Fitting a helical minibinder to a Spaetzle domain

How does a small protein grip a surface that is both oily and charged? The site on this target, an arachnid Spaetzle domain-containing protein, mixes hydrophobic side chains and glycines with arginines, acids and glutamines. A binder must cover the oily parts without stranding polar groups away from water.

The target sequence: MRVENLYLMSLLVIGVYCRALDARPKGHKKQRINTDLHQSSPRKRTPLVSECCPSVTEIIRPQGGISKSGRIFELYRDHNSTQSFYQTSCTQGTEGKPCRYVRANSTCVQRYSYTYALVREFDSNAQWRLDYIRIRSGCTCDVTVGPSRKRKRRGRKGRRTFTSDNKGSIPIE

The starting binder, 63 residues long: MKLKDRVKSVIDSLSKDNAKEARKILKEHGGDEKKLAAALRKMIKEMPMSDDDIDLLFQVLQN

In silico complex, binder last:
């Protein structure tokens, strides 16, 4: 199951767990075994706070980056130093999906910012210079806000309200 | 974590054509990290890619 796999899981890494074939086509145990639930802080905790768009912040040390104008840069490094950045990415499966806990139409969006780095054109012998590269800088919820209720009026009462004529369909609205 | 495994972790997020090329590179060079890295850099240099795909590949190619 998982326990002894803890060690293997760390070796396996990554999003590609191979469920290639659990060999056993059914071995599904519902997880009725509650393997969780131990949050046990006895006393009541403060109210829970959770993110509408989960994200992860990590330090990255990329070999290259993209400029504001879309050019590809290589980042300077030597044996004593590499350039590192805090990056905040939407967790896997979050970008583009509805925001958690939000009833209105909404979408989690990966945000980007530009930061200076010592760079040069990728695959060149150009001199190193400071320029901007794109870094992921947050996962935020865009909620659709609109006056859209009016669209529904065509149908039953719709129409008389004025408006110009469009061909064909409209009654007009 | 090995470069090969990092490539595997991003392949499904790449666009279709770039994912196909990355799988080919992984199959041909997955046993040699230096060749794998060189092939990935050549891929970045030569294939048309979106900014998101380039970012993913540079996150695989870290220092």
């Amino acid at each position: 199951m998982r326990v002894e796999n803890l060690y293997l899981m760390s070796l396996l890494v990554i999003g590609v767990y191979c469920r290639a074939l659990d060999a056993r086509p059914k071995g599904h145990k519902k997880q009725r075994i509650n393997t969780d639930l131990h949050q046990s802080s006895p006393r009541k905790r403060t109210p829970l706070v959770s993110e509408c768009c989960p994200s992860v912040t990590e330090i990255i040390r990329p070999q290259g980056g993209i400029s504001k104008s879309g050019r590809i840069f290589e980042l300077y490094r030597d044996h004593n130093s590499t350039q590192s950045f805090y990056q905040t990415s939407c967790t896997q499966g979050t970008e583009g999906k509805p925001c958690r806990y939000v009833r209105a139409n909404s979408t989690c969006v990966q945000r980007y910012s530009y930061t200076y780095a010592l760079v040069r054109e990728f695959d060149s012998n150009a001199q190193w210079r400071l320029d901007y590269i794109r870094i992921r800088s947050g996962c935020t919820c865009d909620v659709t806000v609109g006056p859209s209720r009016k669209r529904k009026r065509r149908g039953r009462k719709g129409r008389r309200t004025f408006t110009s004529d469009n061909k064909g369909s409209i009654p007009i609205e | 974590m090995k470069l090969k495994d990092r490539v595997k972790s991003v392949i499904d997020s790449l666009s279709k054509d770039n994912a196909k090329e990355a799988r080919k590179i992984l199959k041909e060079h997955g046993g040699d990290e230096k060749k794998l890295a060189a092939a990935l850099r050549k891929m970045i240099k030569e294939m048309p890619m979106s900014d998101d795909d380039i970012d993913l590949l540079f996150q695989v190619l870290q220092n």

The structures here are predictions, and every change in binding comes from a computational model scoring them, with nothing measured. Each design is compared with the parent, the best binder up to that point. Residues belong to the binder unless marked as the target's.

Problem: What does Q62E+N63D do at the binder's C-terminus?

Solution: Computed binding is essentially unchanged, and the parent stays. E62 keeps glutamine's side-chain hydrogen bond to the backbone of target R61. D63 loses asparagine's contacts with target R61 and T82, holding only a backbone hydrogen bond to target R77. The added acids form no salt bridges with these arginines.

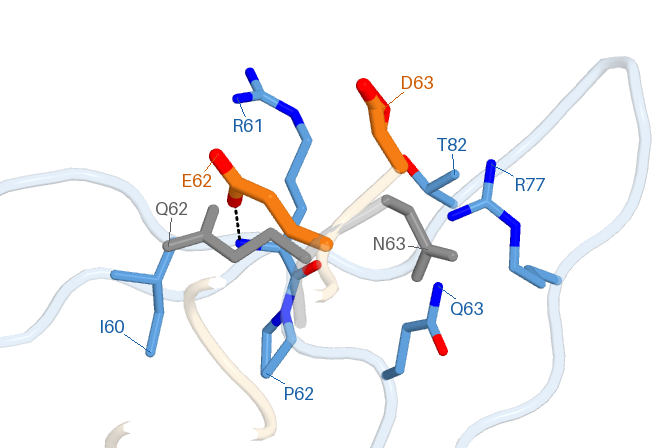
Q62E+N63D near target R61, Q63 and R77, with old side chains gray, new ones orange and target residues blue. Here and below, any dashes link polar atoms that lie close in one sampled model; the description keeps to bonds found in a majority of the models.

Problem: How does D5E+K45H+D55E+Q59H fare?

Solution: It is inferior by the score. On helix 3, H45 replaces a salt bridge to target D123 with a hydrogen bond, plausibly a weaker link. On helix 4, the longer E55 pairs with target R136 as well as R134, while H59 trades a hydrogen bond to target Q87 for packing on target I60 and P62. E5 lies outside the interface. No single change can be blamed.

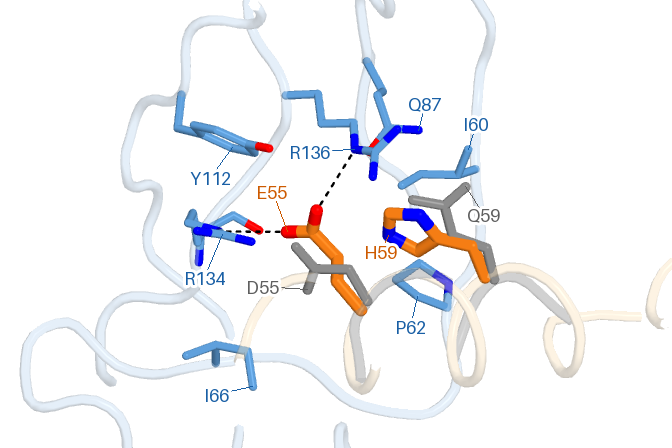
D55E and Q59H with target I60, P62, Q87, R134 and R136.

Problem: What follows from I44H+Q59R+Q62R+N63G?

Solution: Computed binding goes down sharply, and the model cannot place the binder reliably. In the parent, I44 on helix 3 covers target I72 and F122, an oily spot that may suit polar histidine poorly. The new arginines could also be repelled by the target's own.

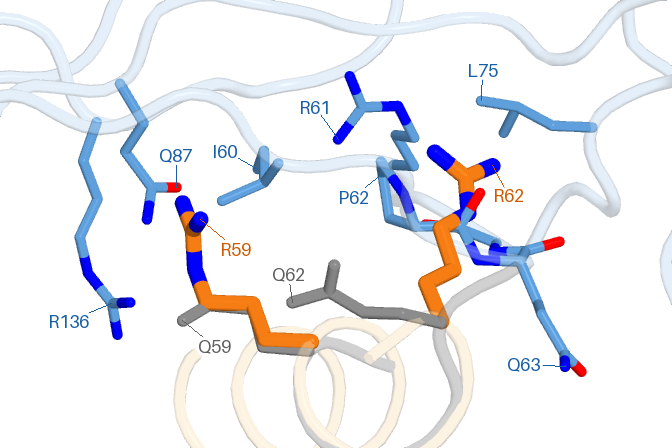
Q59R and Q62R overlaid on the parent's pose, near target R61, Q87 and R136.

Problem: How do two histidines, F58H+Q59H, work on helix 4?

Solution: The pair is computed to be very unfavorable, with no dependable docking. F58 normally lies against target Q63, G64, I72 and F122. Since an earlier design with H59 still docked, suspicion falls on the polar ring at 58.

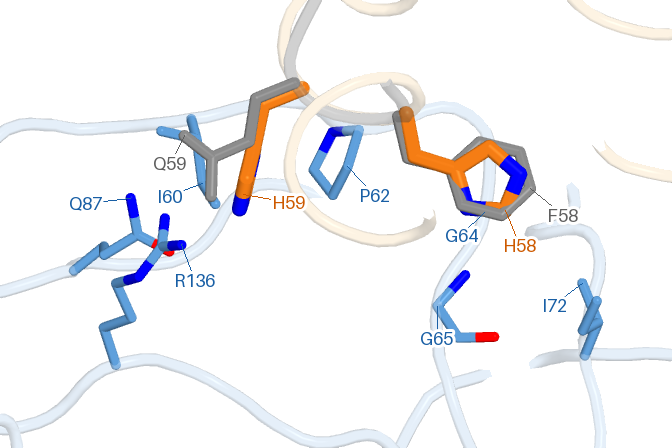
F58H+Q59H overlaid on the parent's pose, beside target G64, I72 and Q87.

Problem: What about D5E+D52H+F58W+Q59D?

Solution: Computed binding goes down. W58 touches the same residues as phenylalanine, D59 pairs with target R136, and E5 again makes no lasting contact. H52 gives up aspartate's hydrogen bond to target Y112 and salt bridge to target R134, which D51 picks up. L61 also stops packing against target Q63, so several causes are possible.

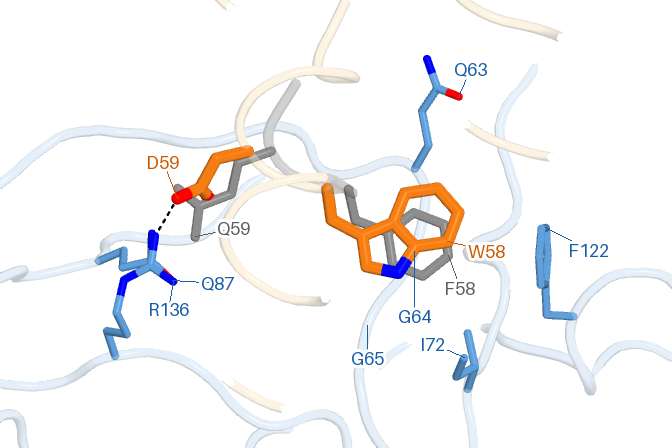
F58W and Q59D with target G64, I72, F122 and R136.

Problem: Does swapping isomers with L61I matter, late in helix 4?

Solution: The design is far inferior by the score. Both residues pack against target Q63 and hydrogen-bond to it through their backbone, so contacts explain little. Isoleucine branches closer to the backbone and may fit this helix end less comfortably.

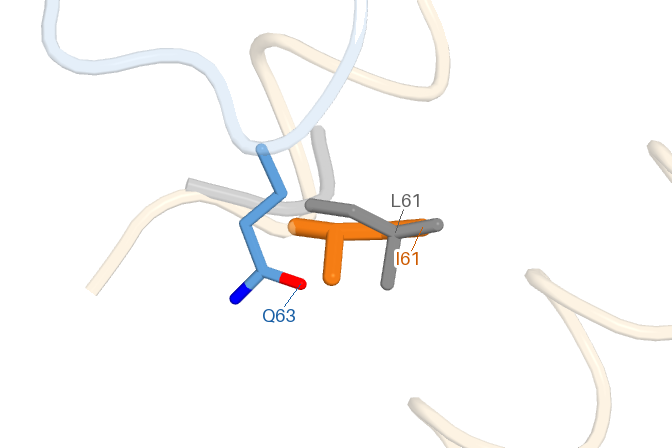
L61I beside target Q63.

Problem: What happens with F58L alone?

Solution: Computed binding drops steeply. Leucine keeps target G64 and I72 and adds G65, but loses target Q63 and F122. Being hydrophobic is apparently insufficient here, and where the side chain reaches probably counts too.

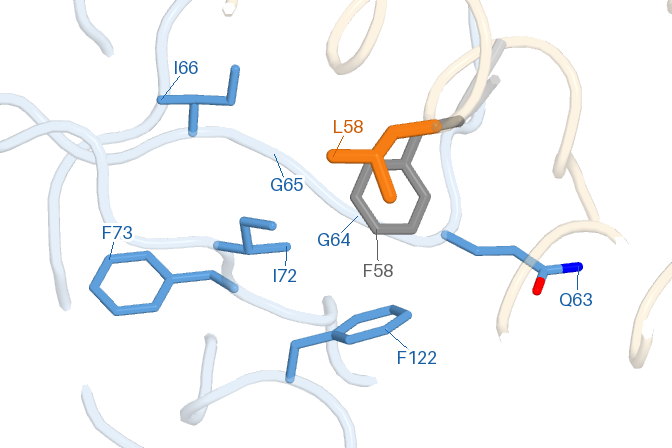
F58L among target Q63, G64, G65, I72 and F122.

Problem: How does the shorter side chain of Q62T perform?

Solution: It is computed to be unfavorable. Threonine hydrogen-bonds to target Q63 but no longer reaches target R61. The binder shifts, and R41 on helix 3 leaves target Q63 and E74 for D123. With so much rearranged, the cause is unclear.

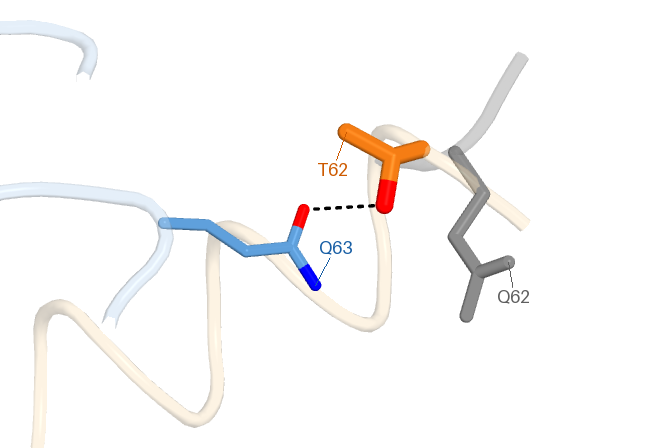
Q62T near target Q63, with the parent overlaid on the new pose.

Problem: What is the effect of S9V+I44A+D55M+F58Y?

Solution: The set is far inferior by the score and yields no trustworthy pose. Alanine shrinks the group covering target I72 and F122, methionine removes the charge paired with target R134, and tyrosine brings a hydroxyl to a largely oily patch. Any could contribute, while S9 had no stable contact to lose.

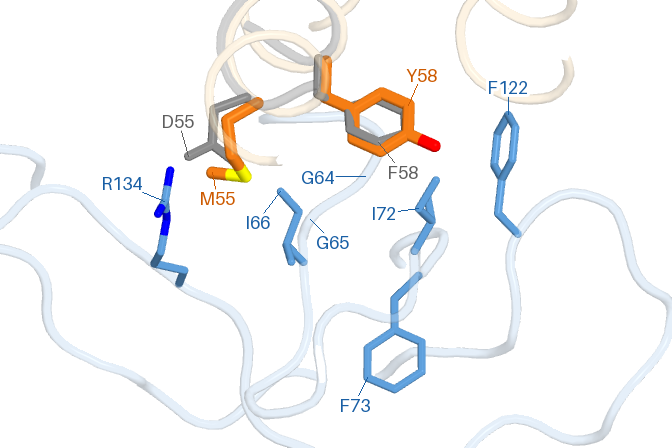
D55M and F58Y overlaid on the parent's pose, near target I72, F122 and R134.

Problem: How does helix 4 respond to D51E+F58I+Q59E+Q62E?

Solution: Computed binding falls a long way, and the binder's placement becomes uncertain. The changes lengthen the acid beside target I66, remove the ring over target G64 and put acids where glutamines bonded to target Q87 and R61. E62 was tolerated earlier, but the other effects cannot be separated.

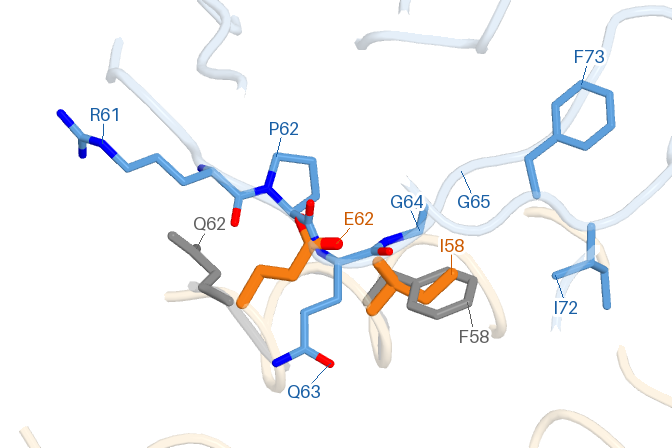
F58I and Q62E overlaid on the parent's pose, near target R61, G64 and I72.

Problem: What does the isomer swap I54L do within helix 4?

Solution: Computed binding goes up, and this design becomes the parent. Both side chains rest on target I66 and I72, and D52 even loses its salt bridge to target R134, so the contacts do not account for the gain. Leucine may fit the two isoleucines better or steady the helix.

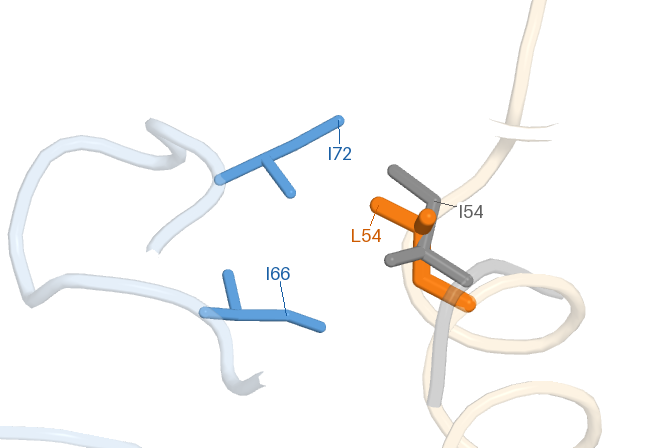
I54L against target I66 and I72.

Problem: What does M49S do in the loop before helix 4?

Solution: It is computed to be strongly unfavorable. Methionine had no persistent target contact, whereas serine hydrogen-bonds to the backbone of target G70. However, I44 leaves target I72 and K45 leaves target D123. Methionine may support the fold that positions helix 3.

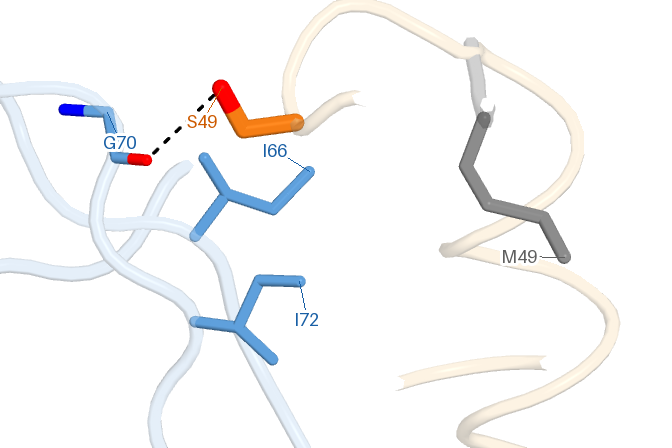
M49S near target I66, G70 and I72, with the parent overlaid on the new pose.

Problem: How do F58I+Q62L act together?

Solution: The pair is superior by the score and is carried forward. The binder shifts so that I58 touches target Q63, G64 and F122, releasing G65 and I72. L62 exchanges glutamine's hydrogen bonds for packing against target Q63 and E74, presumably along their carbon stems. R41 moves to target D123, and D52 pairs with target R136. The two changes may complement each other in this pose, and neither earns the credit alone.

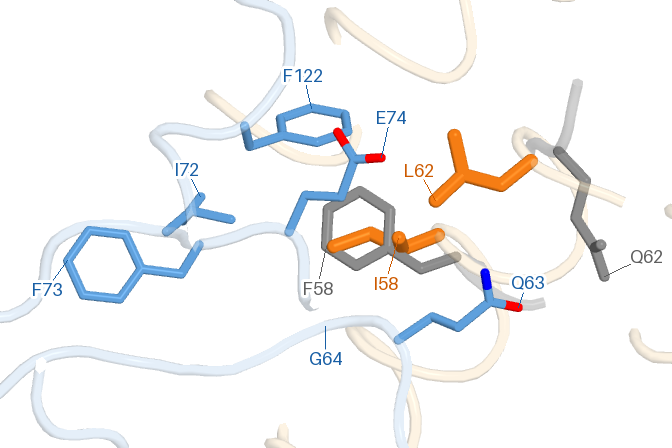
F58I+Q62L near target Q63, G64, E74 and F122, with the parent overlaid on the new pose.

Problem: What comes of K24R+K34E+R41K+V60A?

Solution: Computed binding rises, making this the new parent. Only position 41 consistently touches the target, and lysine does what arginine did, packing against target F122 and forming a salt bridge with target D123. The contacts leave the gain unexplained, and the other three changes may act through the fold.

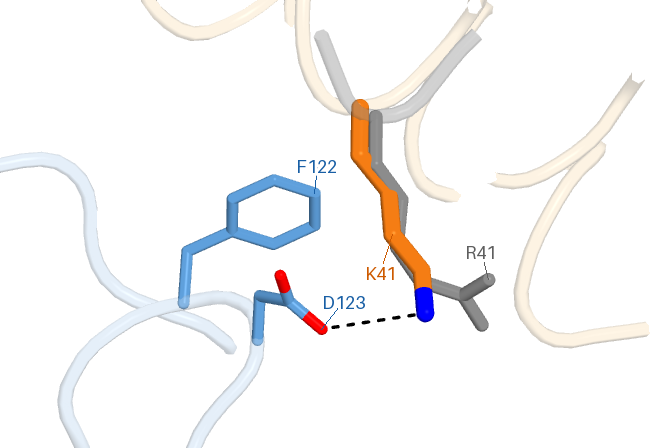
R41K beside target F122 and D123.

Problem: How does K45W play out on helix 3?

Solution: It is far inferior by the score, and no convincing complex emerges. Lysine offered a carbon chain to target F122 and a positive tip to target D123. Tryptophan removes that charge and may be too bulky.

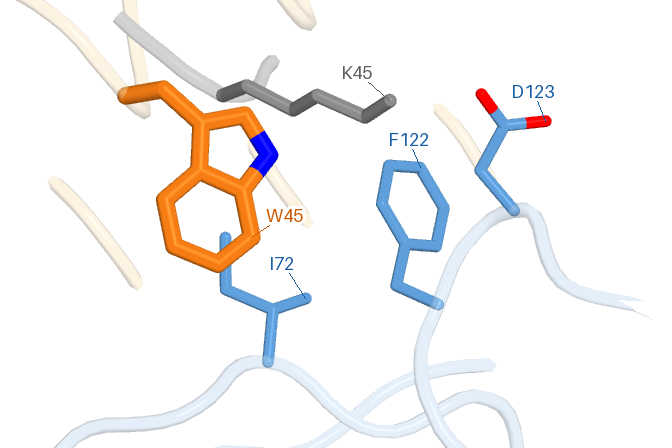
K45W overlaid on the parent's pose, near target I72, F122 and D123.

Problem: What results from H29Y+I58F+Q59A+L62Q?

Solution: Computed binding goes down greatly. The pose shifts as F58 and Q62 resume earlier contacts with target I72 and R61, respectively. The salt bridges from K41 to target D123 and from D52 to target R136 disappear. A59 loses glutamine's packing on target Q63, and Y29 stays off the interface. This fits a preference for I58 with L62, although the other changes cloud the comparison.

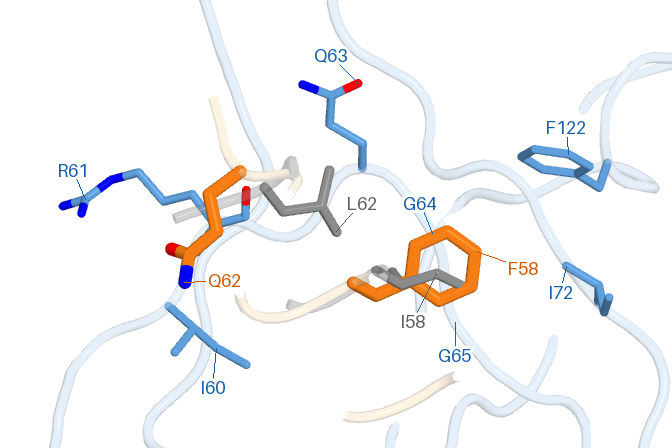
I58F and L62Q near target R61, G64, I72 and F122, with the parent overlaid on the new pose.

The best design carries K24R+K34E+R41K+I54L+F58I+V60A+Q62L. It is far superior to the start by the score, with a confidently predicted interface.

Its sequence: MKLKDRVKSVIDSLSKDNAKEARRILKEHGGDEEKLAAALKKMIKEMPMSDDDLDLLIQALLN

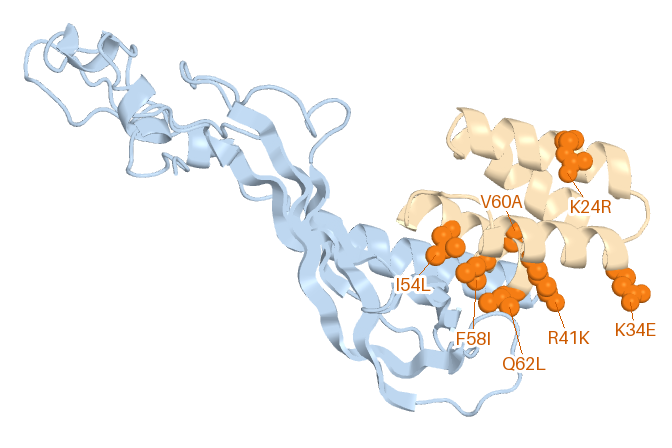
The whole final complex, with the target pale blue, the binder pale orange and side chains that differ from the start as orange spheres.

For this target, the predictions favor a carefully shaped hydrophobic center. I44 covers target I72 and F122, L54 covers target I66 and I72, and L61 rests on target F122. I58 and L62 work as a pair around target Q63. Complementary charges flank this center: K41 and K45 meet target D123, while D51 and D52 meet target R134 and R136. D55 hydrogen-bonds to the backbone of target Q63 and G64.

The predictions argue against tryptophan at 45, serine at 49, isoleucine at 61, and a lone change to leucine at 58 or threonine at 62. Polar rings at 44 or 58 also look risky, though they appear only alongside other changes.